# Designing a minibinder against an acidic, helical face of ParA

The site on the chromosome partitioning protein ParA from Stenotrophomonas poses a mixed chemical problem. Its helices interleave glutamates, which are costly to strip of water, with small and aliphatic residues that offer nonpolar surface. A binder must cover one without stranding the charges of the other.

Target sequence: MDTKLTRAELNDRLDDLKARAAIIAKSSPAGEQAQEVAGEAEVLEQYVATQDHRYFHDQVEAIIRDAGMVEPEAGNE

Starting 74-residue binder: SRERKIRLLRRYRPRAPRFLQRYIDIILRIAEREGLSPLEALDEYYRAGGMARLYYIVAKNFIRHVEREAEEED

Structure prediction before any mutation:
Amino acid sequence: MDTKLTRAELNDRLDDLKARAAIIAKSSPAGEQAQEVAGEAEVLEQYVATQDHRYFHDQVEAIIRDAGMVEPEAGNE
Amino acid sequence: SRERKIRLLRRYRPRAPRFLQRYIDIILRIAEREGLSPLEALDEYYRAGGMARLYYIVAKNFIRHVEREAEEED
């Protein structure tokens, strides 16, 4: 119950999520892509150690933005 | 209109993942209670510290797509 991922295991899961995000970006309607990635991430979050929560959120956000699933707010350059 | 955007968001809610549906329910209650659009209600909830940035970005993206469809039918 208190089994949490190490940072290395978390990175492996994030790599899997990134691969999934690439598939979702090509196969899902644009309005559904980001929430599909976030839904998979939310399942993972319960295994993320407290000290890695901010890192995890930052990485998932980057995966979503890099896959082109959200529009930039202030002009990404 | 604000009310049409609320009705559309409620209609589109079942298409969202379960975790996002919980946020949408909160956003709809704020929008109705305070006379705000769903995006305005989302921003208020986020500013009040109600959700993490990741989920705010995701919810905002979803709601913007719903509202964009509403505007195209006007």

All structures and outcomes here are model predictions, not experimental measurements. Changed positions always belong to the binder, and the residues they contact belong to the target.

## The loop beside target Q35 and the neighboring helices

Design 1 changes P to K at position 17, a loop residue resting against target Q35. Predicted target engagement improves, and this becomes the working design. K17 makes a backbone hydrogen bond to Q35 and reaches E36, while binder R15 and F19 gain contacts with Q35. Lysine plausibly helps by supplying the backbone NH that proline lacks, plus a positive charge near a glutamate.

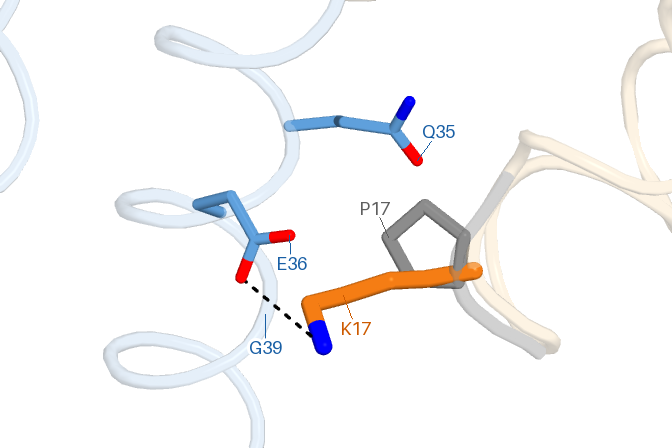
P to K at position 17 beside target Q35, E36 and G39, with the old side chain gray, the new one orange and target residues blue. These views use one predicted model apiece and draw its polar contacts as dashes; a bond that most other predictions lack is treated as absent in the text.

Design 2 changes F to D at position 19, L to T at 20, L to Q at 54 and R to H at 68. In helix 2, F19 covers target Q35, A38, G39 and E42, and L20 meets Q35. In helix 4, L54 lies against H57, V60 and E61, and R68 pairs with E71. The variant is predicted to bind far worse. The model cannot place it reliably, perhaps because polar groups replace nonpolar anchors and an aspartate confronts E42.

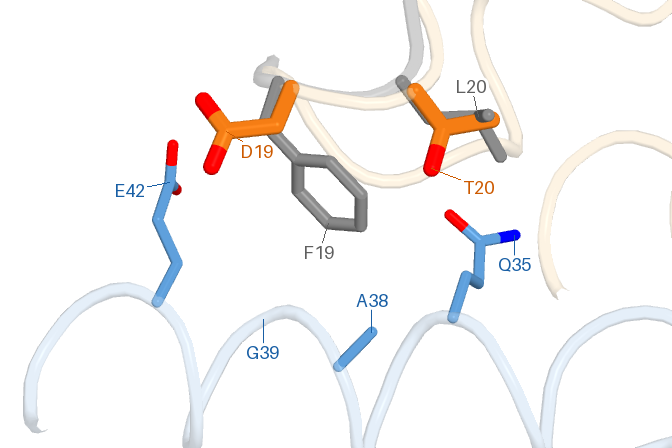
F to D at 19 and L to T at 20, overlaid on the earlier pose, with target Q35, A38, G39 and E42.

Design 3 changes K to T at position 17, L to V at 54, K to R at 60 and R to A at 64. K17 and L54 hold the contacts above, K60 has no lasting partner, and R64 pairs with target E71 and E73. In short, the prediction is much worse. T17 keeps the backbone bond but loses E36, and V54 keeps its neighbors. The salt bridges from binder positions 64 and 68 disappear, so weaker charge pairing is a likely contributor.

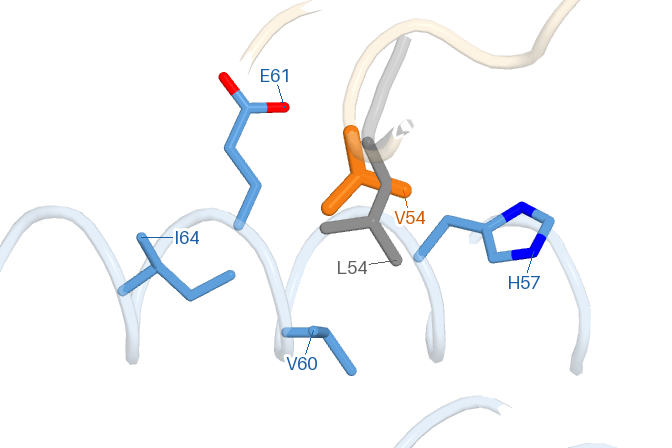
L to V at 54, with target H57, V60, E61 and I64.

Design 4 changes F to L at position 19, I to R at 57, F to L at 62 and R to K at 64. Besides the F19 and R64 contacts, I57 rests on target E61 and F62 grazes G31 and Q35. Predicted engagement falls sharply. L19 retains only E42, and K64 only E71. R57 pairs with E73 but approaches the like charge of target R65. Lost coverage and repulsion may both matter.

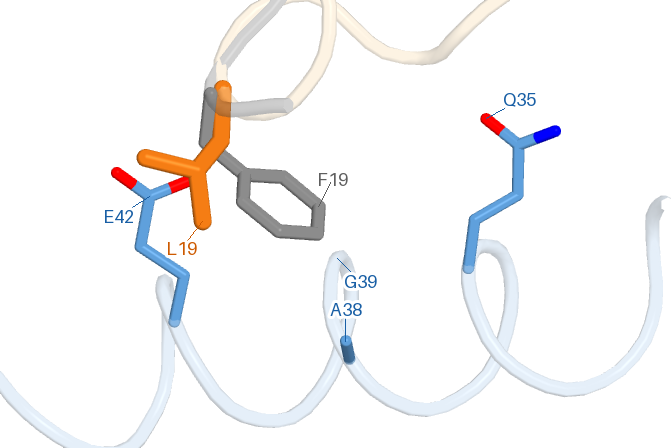
F to L at 19, with target Q35, A38, G39 and E42.

## Helices 1 and 2 and their surroundings

Design 5 changes R to E at position 33, a helix 2 residue away from the target. The variant is predicted to bind about as well, and is not kept. The glutamate also finds no partner, which probably explains why charge reversal is tolerated.

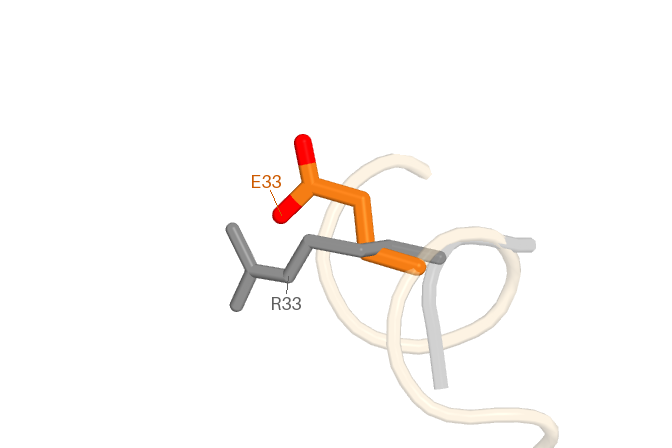
R to E at 33, with no target residue near enough to draw.

Design 6 changes F to N at position 19, H to M at 65 and R to Q at 68. These residues meet, respectively, the patch around target A38, the A30 and G31 surface, and E71. The computed verdict is far worse. No dependable binding geometry emerges, plausibly because an aromatic contact and a salt bridge go together.

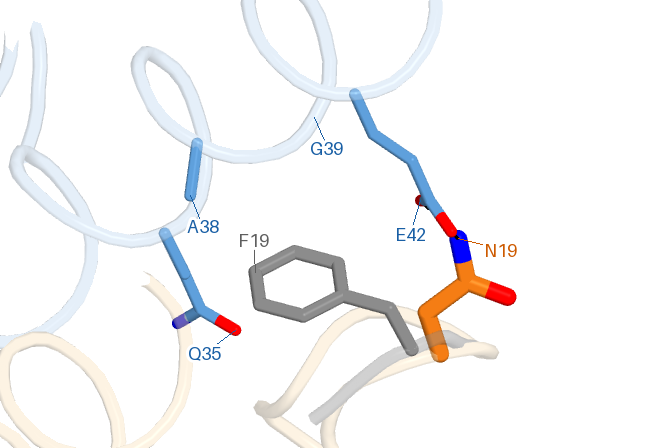
F to N at 19, with target Q35, A38, G39 and E42.

Design 7 changes R to K at position 15, in helix 1, where arginine has a backbone hydrogen bond with target Q35. Predicted engagement is comparable, and the working design stands. K15 only brushes Q35, suggesting that this bond is dispensable.

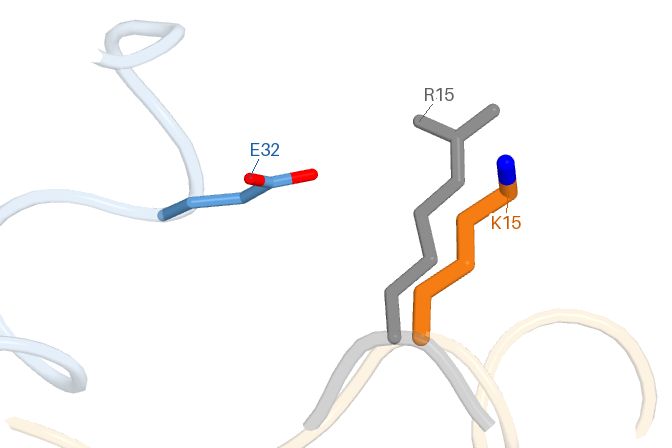
R to K at 15, with target E32.

Design 8 changes K to L at position 17, I to V at 57, A to L at 59 and K to R at 60. K17 engages target Q35 and E36, I57 meets E61, and the other two have no stable partners. Predicted binding is about the same, and the changes are dropped. L17 loses E36 but keeps the backbone bond, supporting the idea that the backbone matters more than the charge here. V57 still meets E61. Binder R15 gains a salt bridge with E32, perhaps offsetting F19's loss of Q35 and A38.

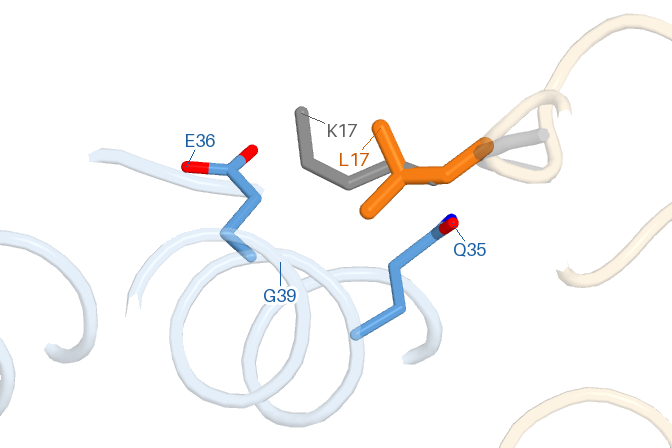
K to L at 17, with target Q35, E36 and G39.

Design 9 changes A to M at position 16, F to W at 19 and N to M at 61. A16 grazes target Q35, F19 covers its usual patch, and N61 rests on V70. The prediction, in brief, is much worse. W19 hydrogen-bonds to the Q35 backbone but loses E42, and binder H65 leaves A30 and G31. The larger side chains may shift the binder on the target.

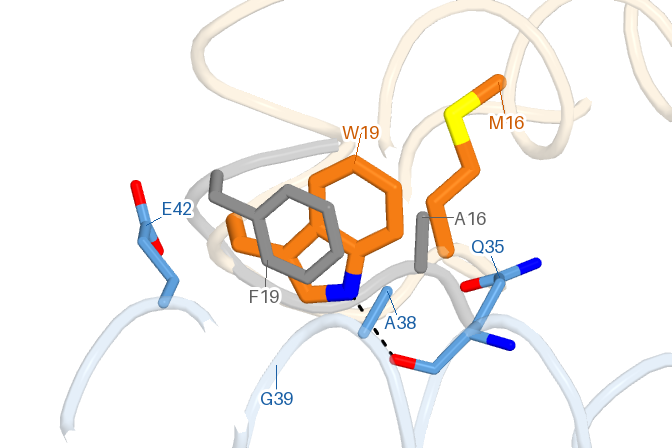
F to W at 19 and A to M at 16, with target Q35, A38, G39 and E42.

## Helix 4 and the center of the interface

Design 10 changes E to A at position 71, near the binder's C terminus and clear of the target. Modelled engagement is comparable, so the change is set aside. The alanine likewise stays outside the interface.

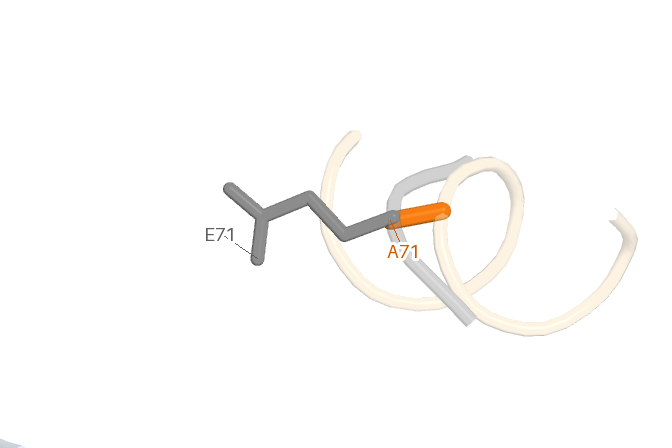
E to A at binder position 71, with no target residue near enough to draw.

Design 11 changes K to P at position 17, A to R at 48, K to R at 60 and N to D at 61. K17 engages target Q35 and E36, N61 meets V70, and the others lack steady partners. The variant is predicted to bind worse. Proline removes the backbone bond, and binder R15, F19 and L20 lose their Q35 contacts, largely reversing design 1. D61 still meets V70, though its charge may be unwelcome near target E73.

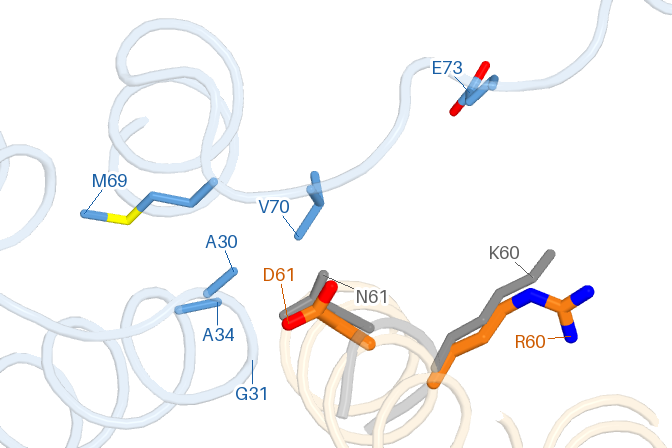
N to D at 61 and K to R at 60, with target A30, G31, A34, M69, V70 and E73.

Design 12 changes A to D at position 16, F to L at 19, R to F at 22 and R to H at 53. A16 and R22 lightly touch target Q35 and E42, respectively, F19 spans its patch, and R53 pairs with D58 and E61. The computed result is far worse. L19 again reaches only E42, H53 trades the salt bridges for a hydrogen bond to E61, and binder R15 and K17 lose their backbone bonds. These losses probably compound.

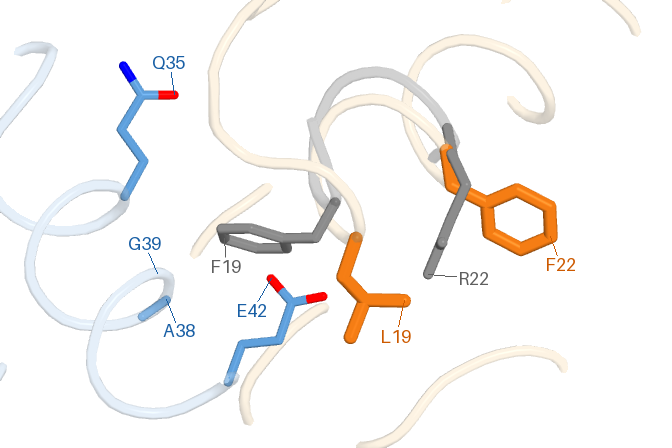
F to L at 19 and R to F at 22, with target Q35, A38, G39 and E42.

Design 13 changes R to E at position 15, F to L at 19, L to A at 54 and V to I at 58. R15 bonds to target Q35, F19 and L54 cover their nonpolar patches, and V58 sits against A34, Q35 and A38. Predicted engagement drops steeply. The binder's placement becomes uncertain, possibly because two central side chains shrink at once.

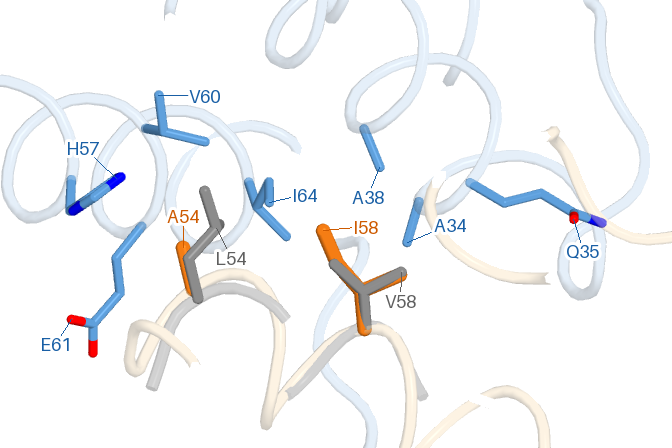
V to I at 58 and L to A at 54, with target A34, Q35, A38, H57, V60, E61 and I64.

## The periphery and the region around target H57

Design 14 changes L to I at position 8, P to S at 14, M to I at 51 and E to A at 72, none in sustained contact with the target. The variant is predicted to bind better and becomes the working design. The new residues stay off the target, while binder R15 and F19 lose Q35 and V58 loses A34. The contacts do not explain the gain.

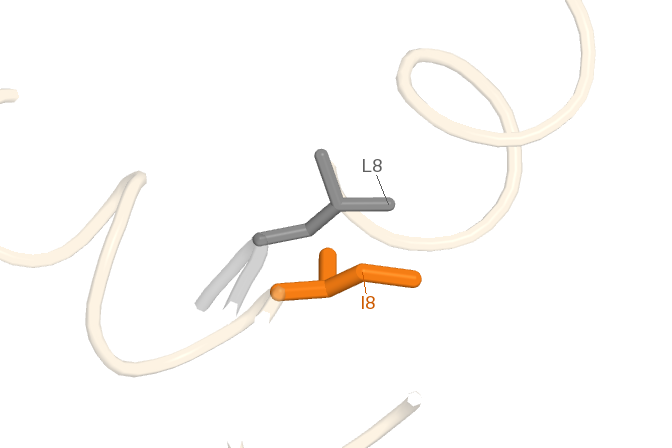
L to I at 8, with no target residue near enough to draw.

Design 15 changes A to R at position 48, A to P at 52 and A to L at 59. Only A52, in the loop before helix 4, reaches the target, skimming H57. In a word, the prediction is better, and all three changes are carried forward. P52 settles against H57, binder R15 regains its Q35 bond and V58 regains A34, though L20 leaves Q35. Proline may stiffen the loop and add nonpolar contact, but its effect is not isolated.

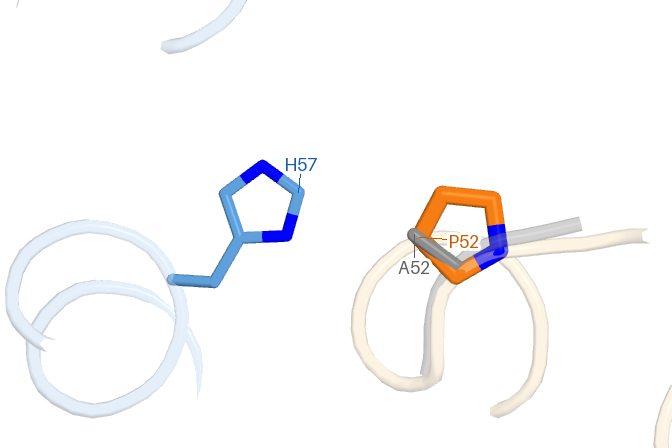
A to P at 52, with target H57.

Design 16 changes V to A at position 66, a helix 4 residue without a target partner. Predicted engagement is comparable, and valine stays. Alanine suits a helix and has no interface contact to preserve here.

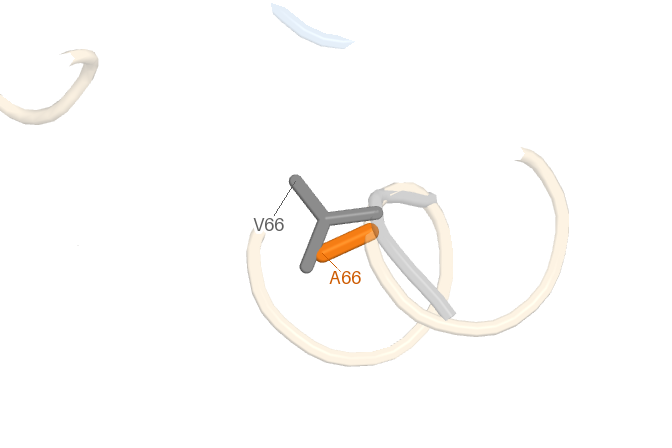
V to A at 66, with no target residue near enough to draw.

Design 17 changes R to E at position 15, A to T at 16 and Y to N at 55. R15 bonds to target Q35, A16 grazes it, and Y55 hydrogen-bonds to E45. The variant is predicted to bind much worse. E15 keeps the backbone bond but faces target E32, N55 loses E45, and binder P52 and L54 leave H57. Repulsion and the shorter reach at position 55 are both plausible causes.

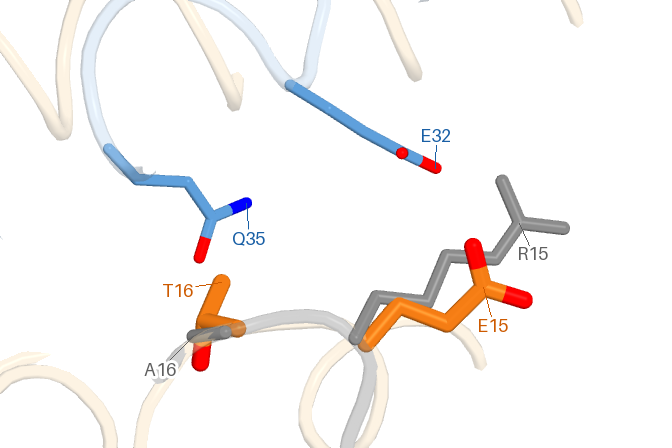
R to E at 15 and A to T at 16, with target E32 and Q35.

Design 18 changes F to L at position 19, R to E at 53 and I to T at 57. F19 covers target A38, G39 and E42, R53 pairs with E61 while lying near R65, and I57 rests on E61. The predicted outcome is far worse. The model finds no trustworthy arrangement, perhaps because a glutamate now opposes E61 while nonpolar coverage shrinks.

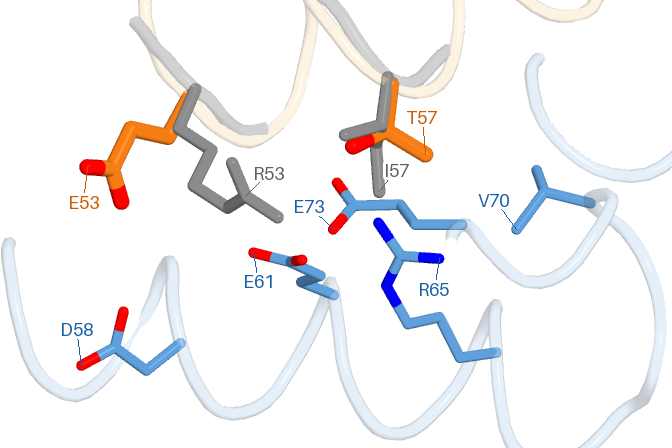
R to E at 53 and I to T at 57, overlaid on the earlier pose, with target D58, E61, R65, V70 and E73.

## What the target asks of a binder

Design 15, which also carries the changes from designs 1 and 14, is the best overall. It is predicted to bind far better than the start, with a confidently modelled interface.

Final sequence: SRERKIRILRRYRSRAKRFLQRYIDIILRIAEREGLSPLEALDEYYRRGGIPRLYYIVLKNFIRHVEREAEAED

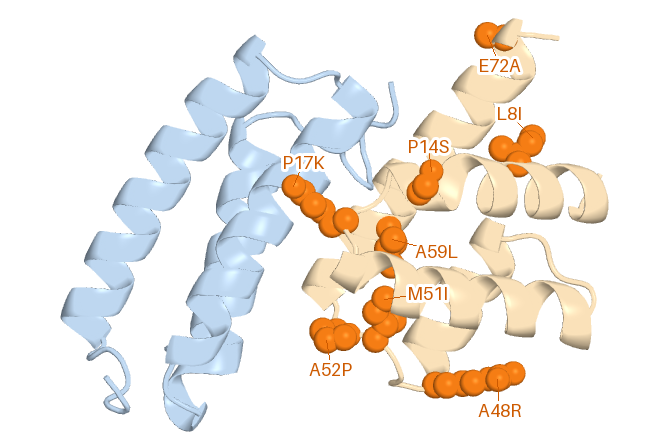
The final complex, with the target pale blue, the binder pale orange and side chains that differ from the start as orange spheres.

The predictions favor a nonpolar center. Binder F19 lies across target A38, G39 and E42, and every design replacing it fares far worse, although always with other changes. Aliphatic side chains suit binder positions 54, against H57, V60 and E61; 57, against E61; and 58, against A34, Q35 and A38. Binder P52, N61 and H65 extend the contact to H57, V70 and the A30 and G31 surface, respectively.

Around this center, the predictions favor hydrogen-bond donors and positive charge. Position 17 appears to need a backbone NH for target Q35, and lysine there adds a salt bridge to E36 in the final model. Binder Y55 reaches E45, R53 pairs with E61, and R64 and R68 pair with E71. Position 15 accepts arginine or lysine.

The predictions argue against proline at 17, acidic residues at 15, 19 or 53, smaller or polar replacements for F19 and L54, and positive charge at 57 near target R65. Most of these cautions rest on combined changes, so individual contributions remain uncertain.